Side-chain swaps in a minibinder against a DUF2262 domain-containing protein from Bacteroidales

Target sequence: MNHIKKLAIALLGRKREYAIKGLGVFHSKVCDWWPNERCGWWCTLQLPSYSAETVIWLDGDTSAPLPRQILDLQVLLENWKSVNERVGSRLPDESRLAHKEEIYASWQNRFYPEEIKLSEKYNNSWEITFTTYDLDYSFSFIWKNNTIQNLILDH

Starting design, a helical minibinder of 91 residues: EIEEVKELVDERLEELEEMVSKMEEFKKRKGGKISVFGQKRMEKIGKSLEKFKAKLEILASKTGDEELKKFLEEKIKKAEELMERVKKVLS

In silico complex, binder last:
């Protein structure tokens, strides 16, 4: 490999894939300049109750997403009904306070999870964002210990 | 060799352009409005374009191959055009 090719890979990264049974194929752009460099890994998949894809981000190194985060993601997805239940219990009151209840009253039919990623602010927690299929509404929250924190409605 | 570098550069640029195009289409379908969430996403795309341009400038300064240097200069201009499109989406 010549010097300019090595430099280009170090600066721009090279695509890597990592298949995870039951989840799909995770992707990263890995720079080989630093061994064991921390890399972002992402996957798109469609969860059963939705008609749009969710982007999921994990941390990892140059070879794979972190095994602990893979396990934590699997737990999150296995318990997705709990996420829906907690959103359903919190969202009506929050949307009423914001005078947007008409939009959020049917949220299960209008919203899908757009993005799931590890929280930068809170350890061992997920940042989850829901958005509408065809409107310009969203909400996000921190998921930790089977509870919702910092629920934000955005328009 | 040089062709592999060109392919890598083109691949990254295509990914960035697709992201910009999707946000432009989303804004158009929403009547010219973009949410705070969309604004933050578009700002991240803009920062990625700035970093990408800087990386291409480094490569152009390090290569002794005139063909690759001209290629990189053309792609830098395309990145600048994408950065202007990001500014329009955010305005």
């Amino acid at each position: 490999m010549n010097h300019i090719k090595k430099l280009a890979i170090a600066l721009l990264g090279r695509k890597r894939e990592y298949a995870i049974k039951g989840l799909g194929v995770f992707h990263s752009k890995v720079c080989d300049w630093w061994p064991n460099e921390r890399c972002g890994w992402w996957c798109t998949l469609q969860l059963p109750s939705y008609s749009a894809e969710t982007v999921i981000w994990l941390d990892g190194d140059t070879s794979a997403p972190l095994p602990r985060q893979i396990l934590d993601l699997q737990v999150l997805l296995e318990n997705w009904k709990s996420v829906n239940e907690r959103v359903g219990s919190r969202l009506p009151d929050e949307s009423r306070l914001a005078h947007k209840e008409e939009i959020y009253a049917s949220w299960q039919n209008r919203f899908y999870p757009e993005e799931i990623k590890l929280s930068e602010k809170y350890n061992n927690s997920w940042e989850i964002t829901f958005t509408t299929y065809d409107l310009d509404y969203s909400f996000s929250f921190i998921w930790k210990n089977n509870t919702i924190q910092n629920l934000i409605l955005d328009h | 060799e040089i062709e592999e570098v060109k392919e890598l550069v083109d691949e990254r640029l295509e990914e960035l352009e697709e992201m910009v195009s999707k946000m432009e289409e989303f804004k158009k379908r929403k009547g010219g409005k973009i949410s705070v969430f969309g604004q933050k996403r578009m700002e991240k795309i803009g920062k990625s374009l700035e970093k990408f341009k800087a990386k291409l400038e480094i490569l152009a300064s390090k290569t002794g191959d005139e063909e690759l240097k001209k290629f990189l200069e053309e792609k830098i201009k395309k990145a600048e055009e994408l950065m202007e499109r990001v500014k329009k989406v955010l305005s």

The site includes a helix near the target's N terminus, where Ile4, Leu7, Ala8, Ile9, Leu11 and Leu12 form a hydrophobic surface, with Lys5, Lys15 and Lys29 nearby. It also takes in a more acidic region of strands and loops around target Glu114, Asp136 and Asp154. The binder meets both regions with its first two helices and the loop between them. All structures and outcomes here are computed, and no measured affinity supports any of them. Each variant is made from, and compared with, the best design so far.

R41K+K62A is predicted to improve binding. Both swaps lie in binder helix 2. Lys41 keeps the salt bridge that Arg41 makes with target Glu114, while Ala62 only grazes target Ile4 and Leu7, where Lys62 rested against Leu7. Binder Ser35 also gains packing against target Asp136. Removing a charge beside a hydrophobic surface may help, but the two effects cannot be separated. Both swaps are carried forward.

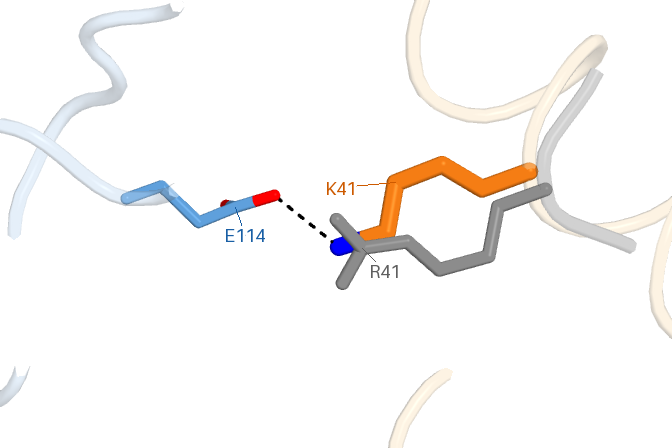
R41K beside target Glu114, with the old side chain in gray, the new one in orange and target residues in blue. Here and below, any dashes link polar atoms that lie close in one sampled model; the description keeps to bonds found in a majority of the models.

L8F+I58L is predicted to diminish binding greatly. Binder Leu8, in helix 1, nestles against target Ala8, Ile9 and Leu12, and binder Ile58, in helix 2, meets target Leu11. The variant cannot be placed reliably on the target, so its contacts are unknown. Both swaps stay hydrophobic, which suggests that shape matters here, though either could be responsible.

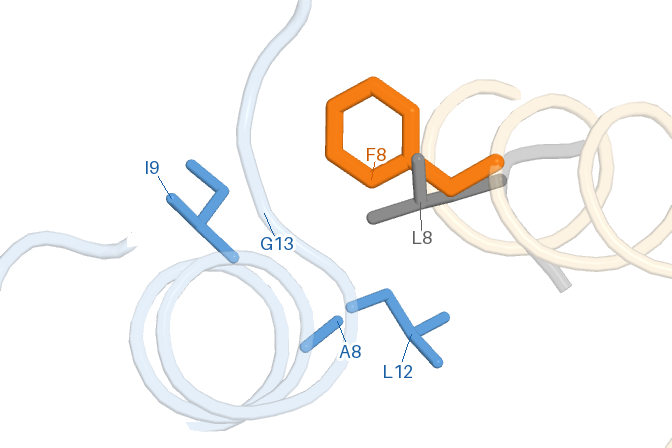
L8F with target Ala8, Ile9, Leu12 and Gly13.

With L8I+R29M, predicted binding is weaker. Binder Ile8 still reaches target Ile9 and Leu12 but loses Ala8. At the far end of helix 1, Met29 gives up the faint contact of Arg29 with target Tyr133 and Asp134. Binder Arg12 also loses its hydrogen bonds to the target backbone and its packing against target Lys29. Branching close to the backbone may make isoleucine a poorer fit than leucine, although R29M could contribute.

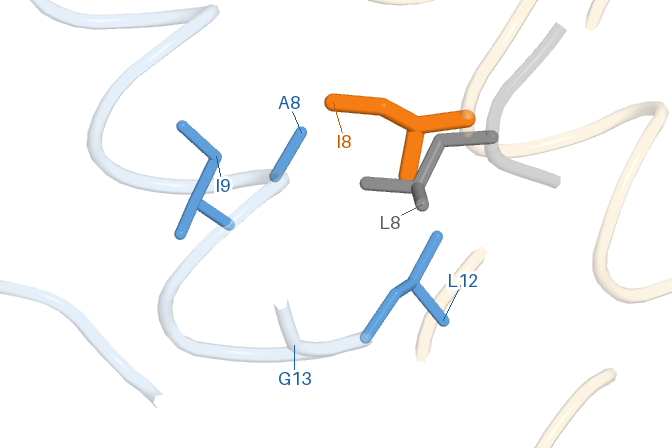
L8I with target Ala8, Ile9, Leu12 and Gly13.

I34A is predicted to impair binding. This binder residue lies in the loop between helices 1 and 2, and it only brushes target Asp136 before and after the swap. The contacts do not explain the result; a larger side chain may help hold the loop in shape.

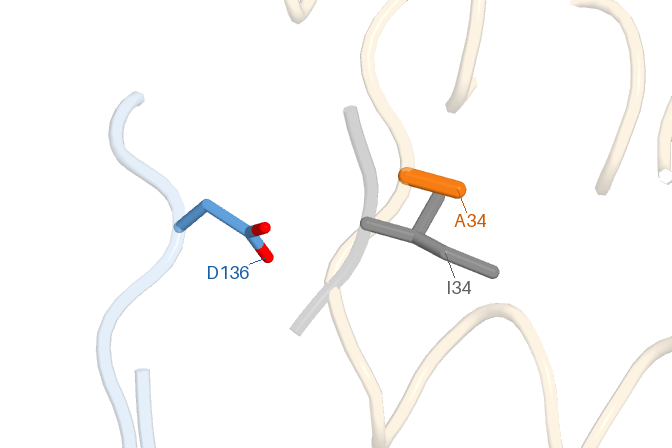
I34A near target Asp136.

V9L+E15I is predicted to bind far more weakly. In binder helix 1, Val9 lies at the edge of target Leu12, and Glu15 forms salt bridges with target Lys15 and Lys29. The model finds no dependable arrangement for this complex. Isoleucine cannot pair with those lysines, a plausible cause, but the added bulk at position 9 may also count.

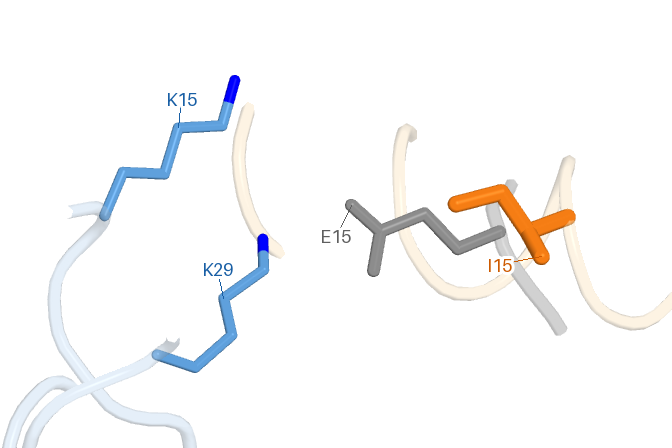
E15I with target Lys15 and Lys29.

For V9R+A62E, predicted binding is much weaker. The binder's Val9 and Ala62 have only marginal contacts, the former with target Leu12 and the latter with Ile4 and Leu7, and the variant's position on the target is uncertain. Each swap brings a long, charged side chain to the rim of the hydrophobic surface, where shedding water could be costly.

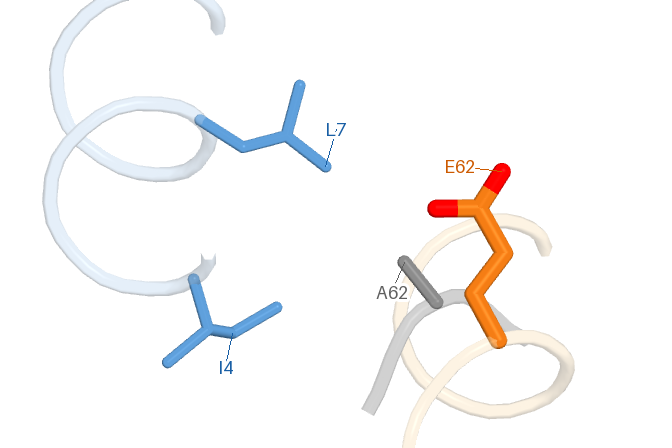
A62E near target Ile4 and Leu7, with the variant laid onto the earlier design's pose.

L16M+K41V is predicted to be very harmful. Binder Leu16, in helix 1, has no consistent contact with the target, whereas binder Lys41 pairs with target Glu114. No trustworthy complex emerges. Valine lacks the reach and charge that let both arginine and lysine form this salt bridge, and it suits helices less well, but an effect of Met16 on the binder's fold is not excluded.

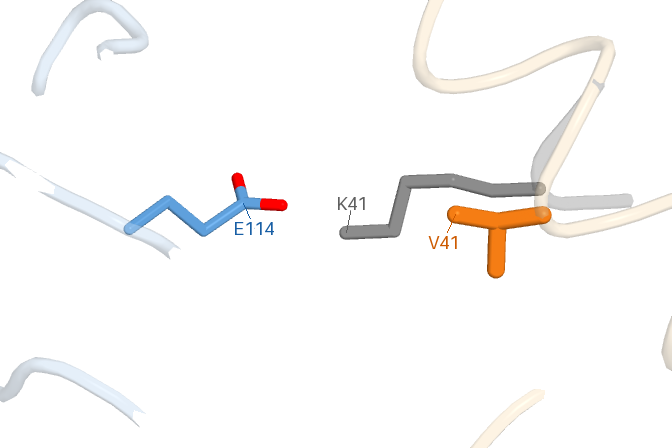
K41V near target Glu114, with the variant laid onto the earlier design's pose.

E15Y+K51V is predicted to impair binding severely. It removes the carboxylate that binder Glu15 offers to target Lys15 and Lys29, and replaces a helix 2 lysine that makes no lasting target contact. How the variant would sit is unresolved. Together with the variant containing E15I, this points to a need for negative charge at position 15, although neither tests that swap alone.

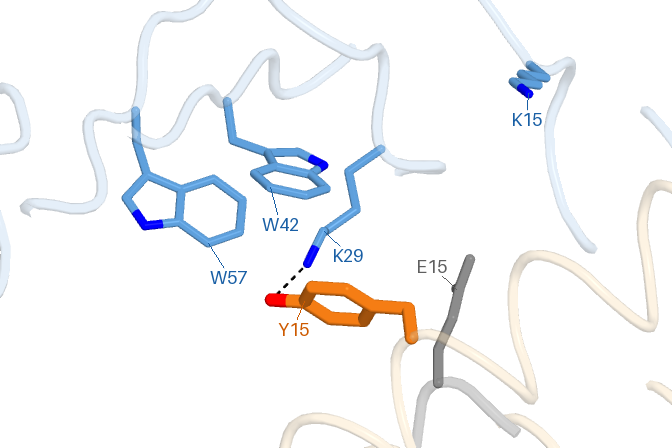
E15Y with target Lys15, Lys29, Trp42 and Trp57.

E1L+E11M is predicted to diminish binding sharply. Binder Glu1, at the start of the chain, lightly touches target Asn2 and Lys5, and Glu11 in helix 1 lies against target Lys15 and forms a salt bridge with it. The variant does not dock convincingly. Replacing two acids with hydrophobic residues probably reduces the attraction to this lysine-rich part of the target.

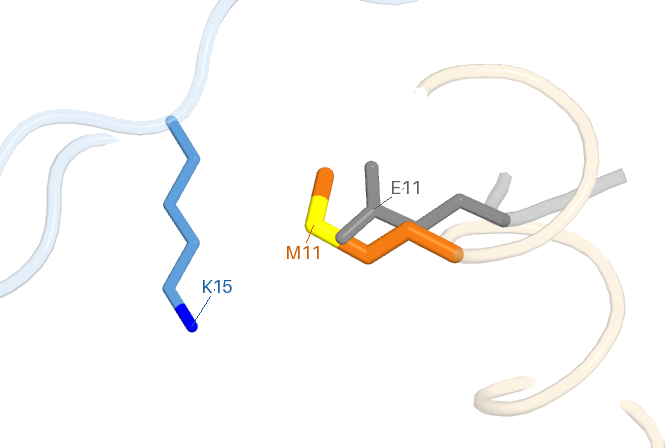
E11M beside target Lys15.

V5Y+K30D is predicted to bind much more weakly. Binder Val5 fits against target Lys5 and Ala8, while binder Lys30, at the other end of helix 1, leans on target Asp136. With no reliable model of the complex, two explanations remain open: tyrosine may be too large for the space between the helices, and Asp30 may repel Asp136.

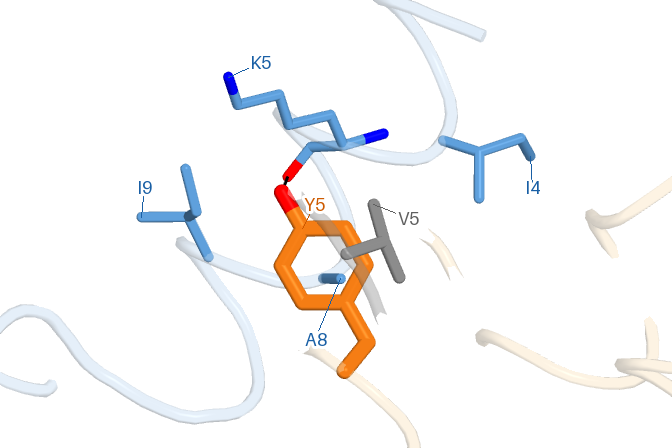
V5Y with target Ile4, Lys5, Ala8 and Ile9.

E11Q+R29K is predicted to be harmful. Binder Gln11 loses the salt bridge of Glu11 and scarcely meets target Lys15. Binder Lys29 does not keep the slight contact of Arg29 with target Tyr133 and Asp134. Glutamine is close to glutamate in size, so the result suggests that charge matters at position 11, though R29K may share the cost.

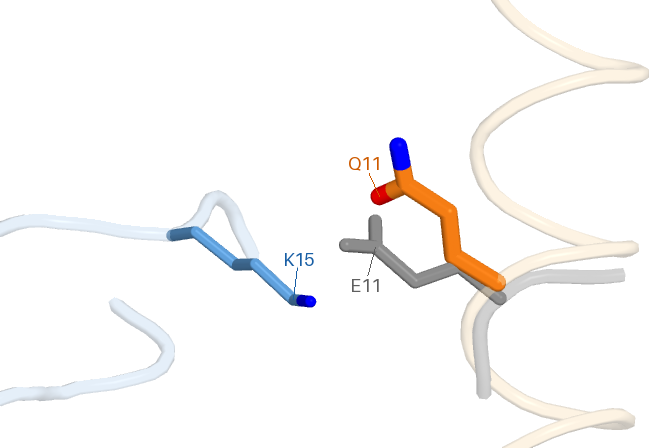
E11Q beside target Lys15.

G38R is predicted to boost binding greatly. Binder Gly38, early in helix 2, makes no regular target contact, whereas Arg38 forms a salt bridge with target Glu114. Binder Val36 gains a backbone hydrogen bond to target Asp154, and Phe37 loses its contact with target Ser138. The improvement belongs to this single swap, probably because a long, positive side chain reaches into the acidic region; replacing glycine may also steady the helix. Arg38 is carried forward.

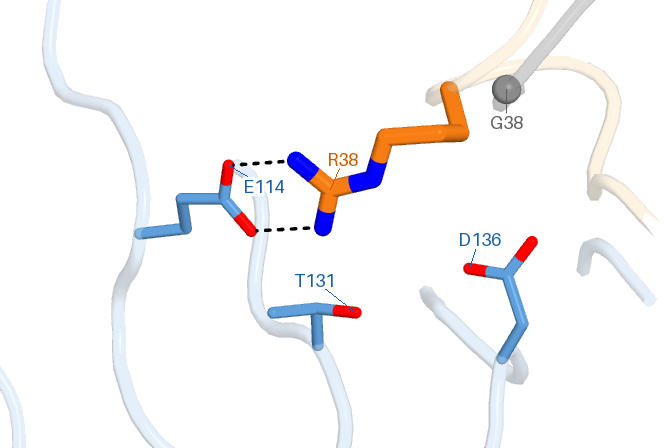
G38R with target Glu114, Thr131 and Asp136.

With E1A+F52V, predicted binding is weaker. Binder Glu1 donates or accepts a hydrogen bond with target Asn2 in the best design so far, but Ala1 hardly reaches that residue. In helix 2, Val52 loses the contact of Phe52 with target Leu12. Binder Arg12 also loses its hydrogen bond to target Gly13 and moves away from Lys15. Poorer coverage of Leu12 is a plausible cause, alongside the lost polar contacts.

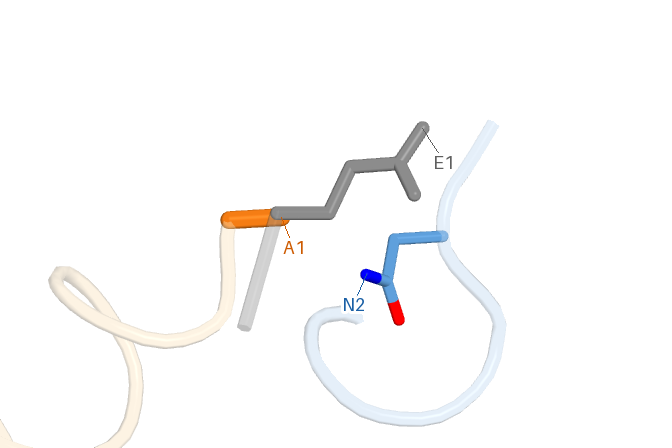
E1A beside target Asn2.

R12Y+K55Q is predicted to bind more tightly. Binder Arg12, in helix 1, hydrogen-bonds to the backbone of target Leu12 and Gly13, but sits close to the like charges of target Lys15 and Lys29. Tyr12 gives up those bonds and lays its side chain against Leu12. In helix 2, Gln55 preserves the hydrogen bond of Lys55 to the backbone of target Leu11, along with its packing against Leu11 and Leu12. Less repulsion and more hydrophobic contact could explain the gain, but neither swap is isolated. Both are carried forward.

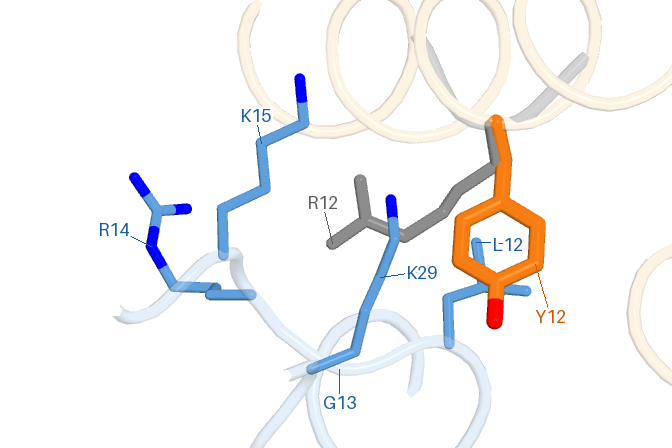
R12Y with target Leu12, Gly13, Arg14, Lys15 and Lys29.

S35I+L68V is predicted to be strongly harmful. In the binder loop, Ser35 hydrogen-bonds to target Asp136 through both backbone and side chain. Ile35 keeps only the backbone bond, while extending its contacts beyond Asp136 and His155 to Tyr137, Ser138 and Asp154. In binder helix 3, Val68 loses the glancing contact of Leu68 with target Ile4. Wider contact need not be better: isoleucine may crowd a polar site and cover acids it cannot bond to, although L68V could also disturb the fold.

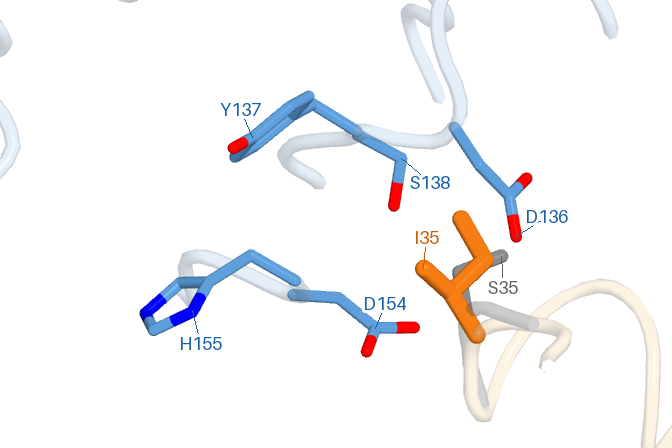
S35I with target Asp136, Tyr137, Ser138, Asp154 and His155.

F26D+I34L is predicted to be harmless, leaving binding about the same. Asp26, in binder helix 1, loses the contact of Phe26 with target Asp136, and Leu34 skims Asp136 and His155. Binder Lys30 meanwhile gains packing and a salt bridge with Asp136, plus a hydrogen bond to the backbone of target Thr132. These changes may offset one another, and leucine may preserve loop support that alanine does not. Neither swap is kept.

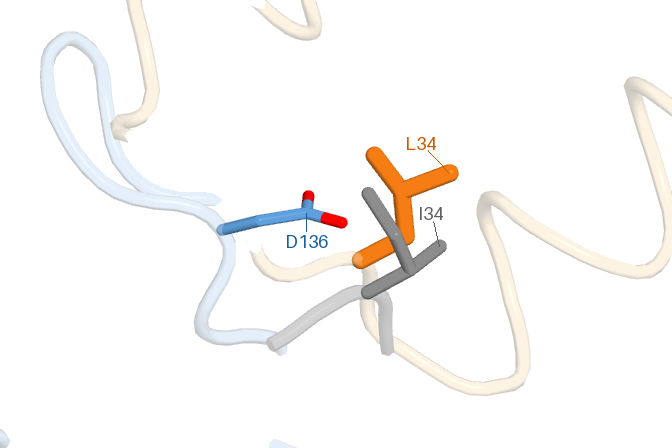
I34L near target Asp136.

The best design overall is G38R+R41K+K62A+R12Y+K55Q. It is predicted to bind far more tightly than the starting design, and its interface is modelled with confidence, with binder Arg38 pairing with both Glu114 and Asp136 of the target.

Final sequence: EIEEVKELVDEYLEELEEMVSKMEEFKKRKGGKISVFRQKKMEKIGKSLEKFKAQLEILASATGDEELKKFLEEKIKKAEELMERVKKVLS

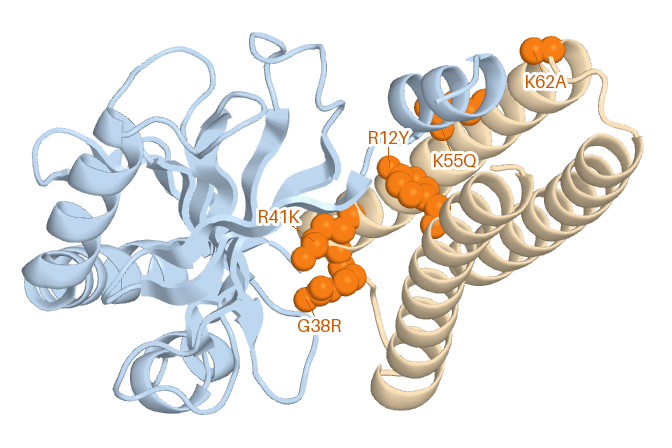
The whole final complex, with the target in pale blue, the binder in pale orange and side chains that differ from the start as orange spheres.

The predictions favor a binder that matches each part of this site, though most evidence comes from paired swaps. The target's hydrophobic helix is covered by binder Val5, Leu8, Tyr12, Phe52, Ile58 and the untested Leu59, with Gln55 bonding to its backbone and a small Ala62 at the rim. Target Lys15 and Lys29 favor acids at binder positions 11 and 15, and apparently an uncharged residue at 12. The acidic region favors long, positive side chains at 38 and 41, with Arg38 the clearest single gain, and a small hydrogen-bonding residue at 35. Position 34 appears to need hydrophobic bulk despite its minimal contact. The predictions argue against enlarging the residues at 5, 8 and 9, shrinking those at 34 and 52, neutralizing the salt bridges, or placing an acid at 30 or 62.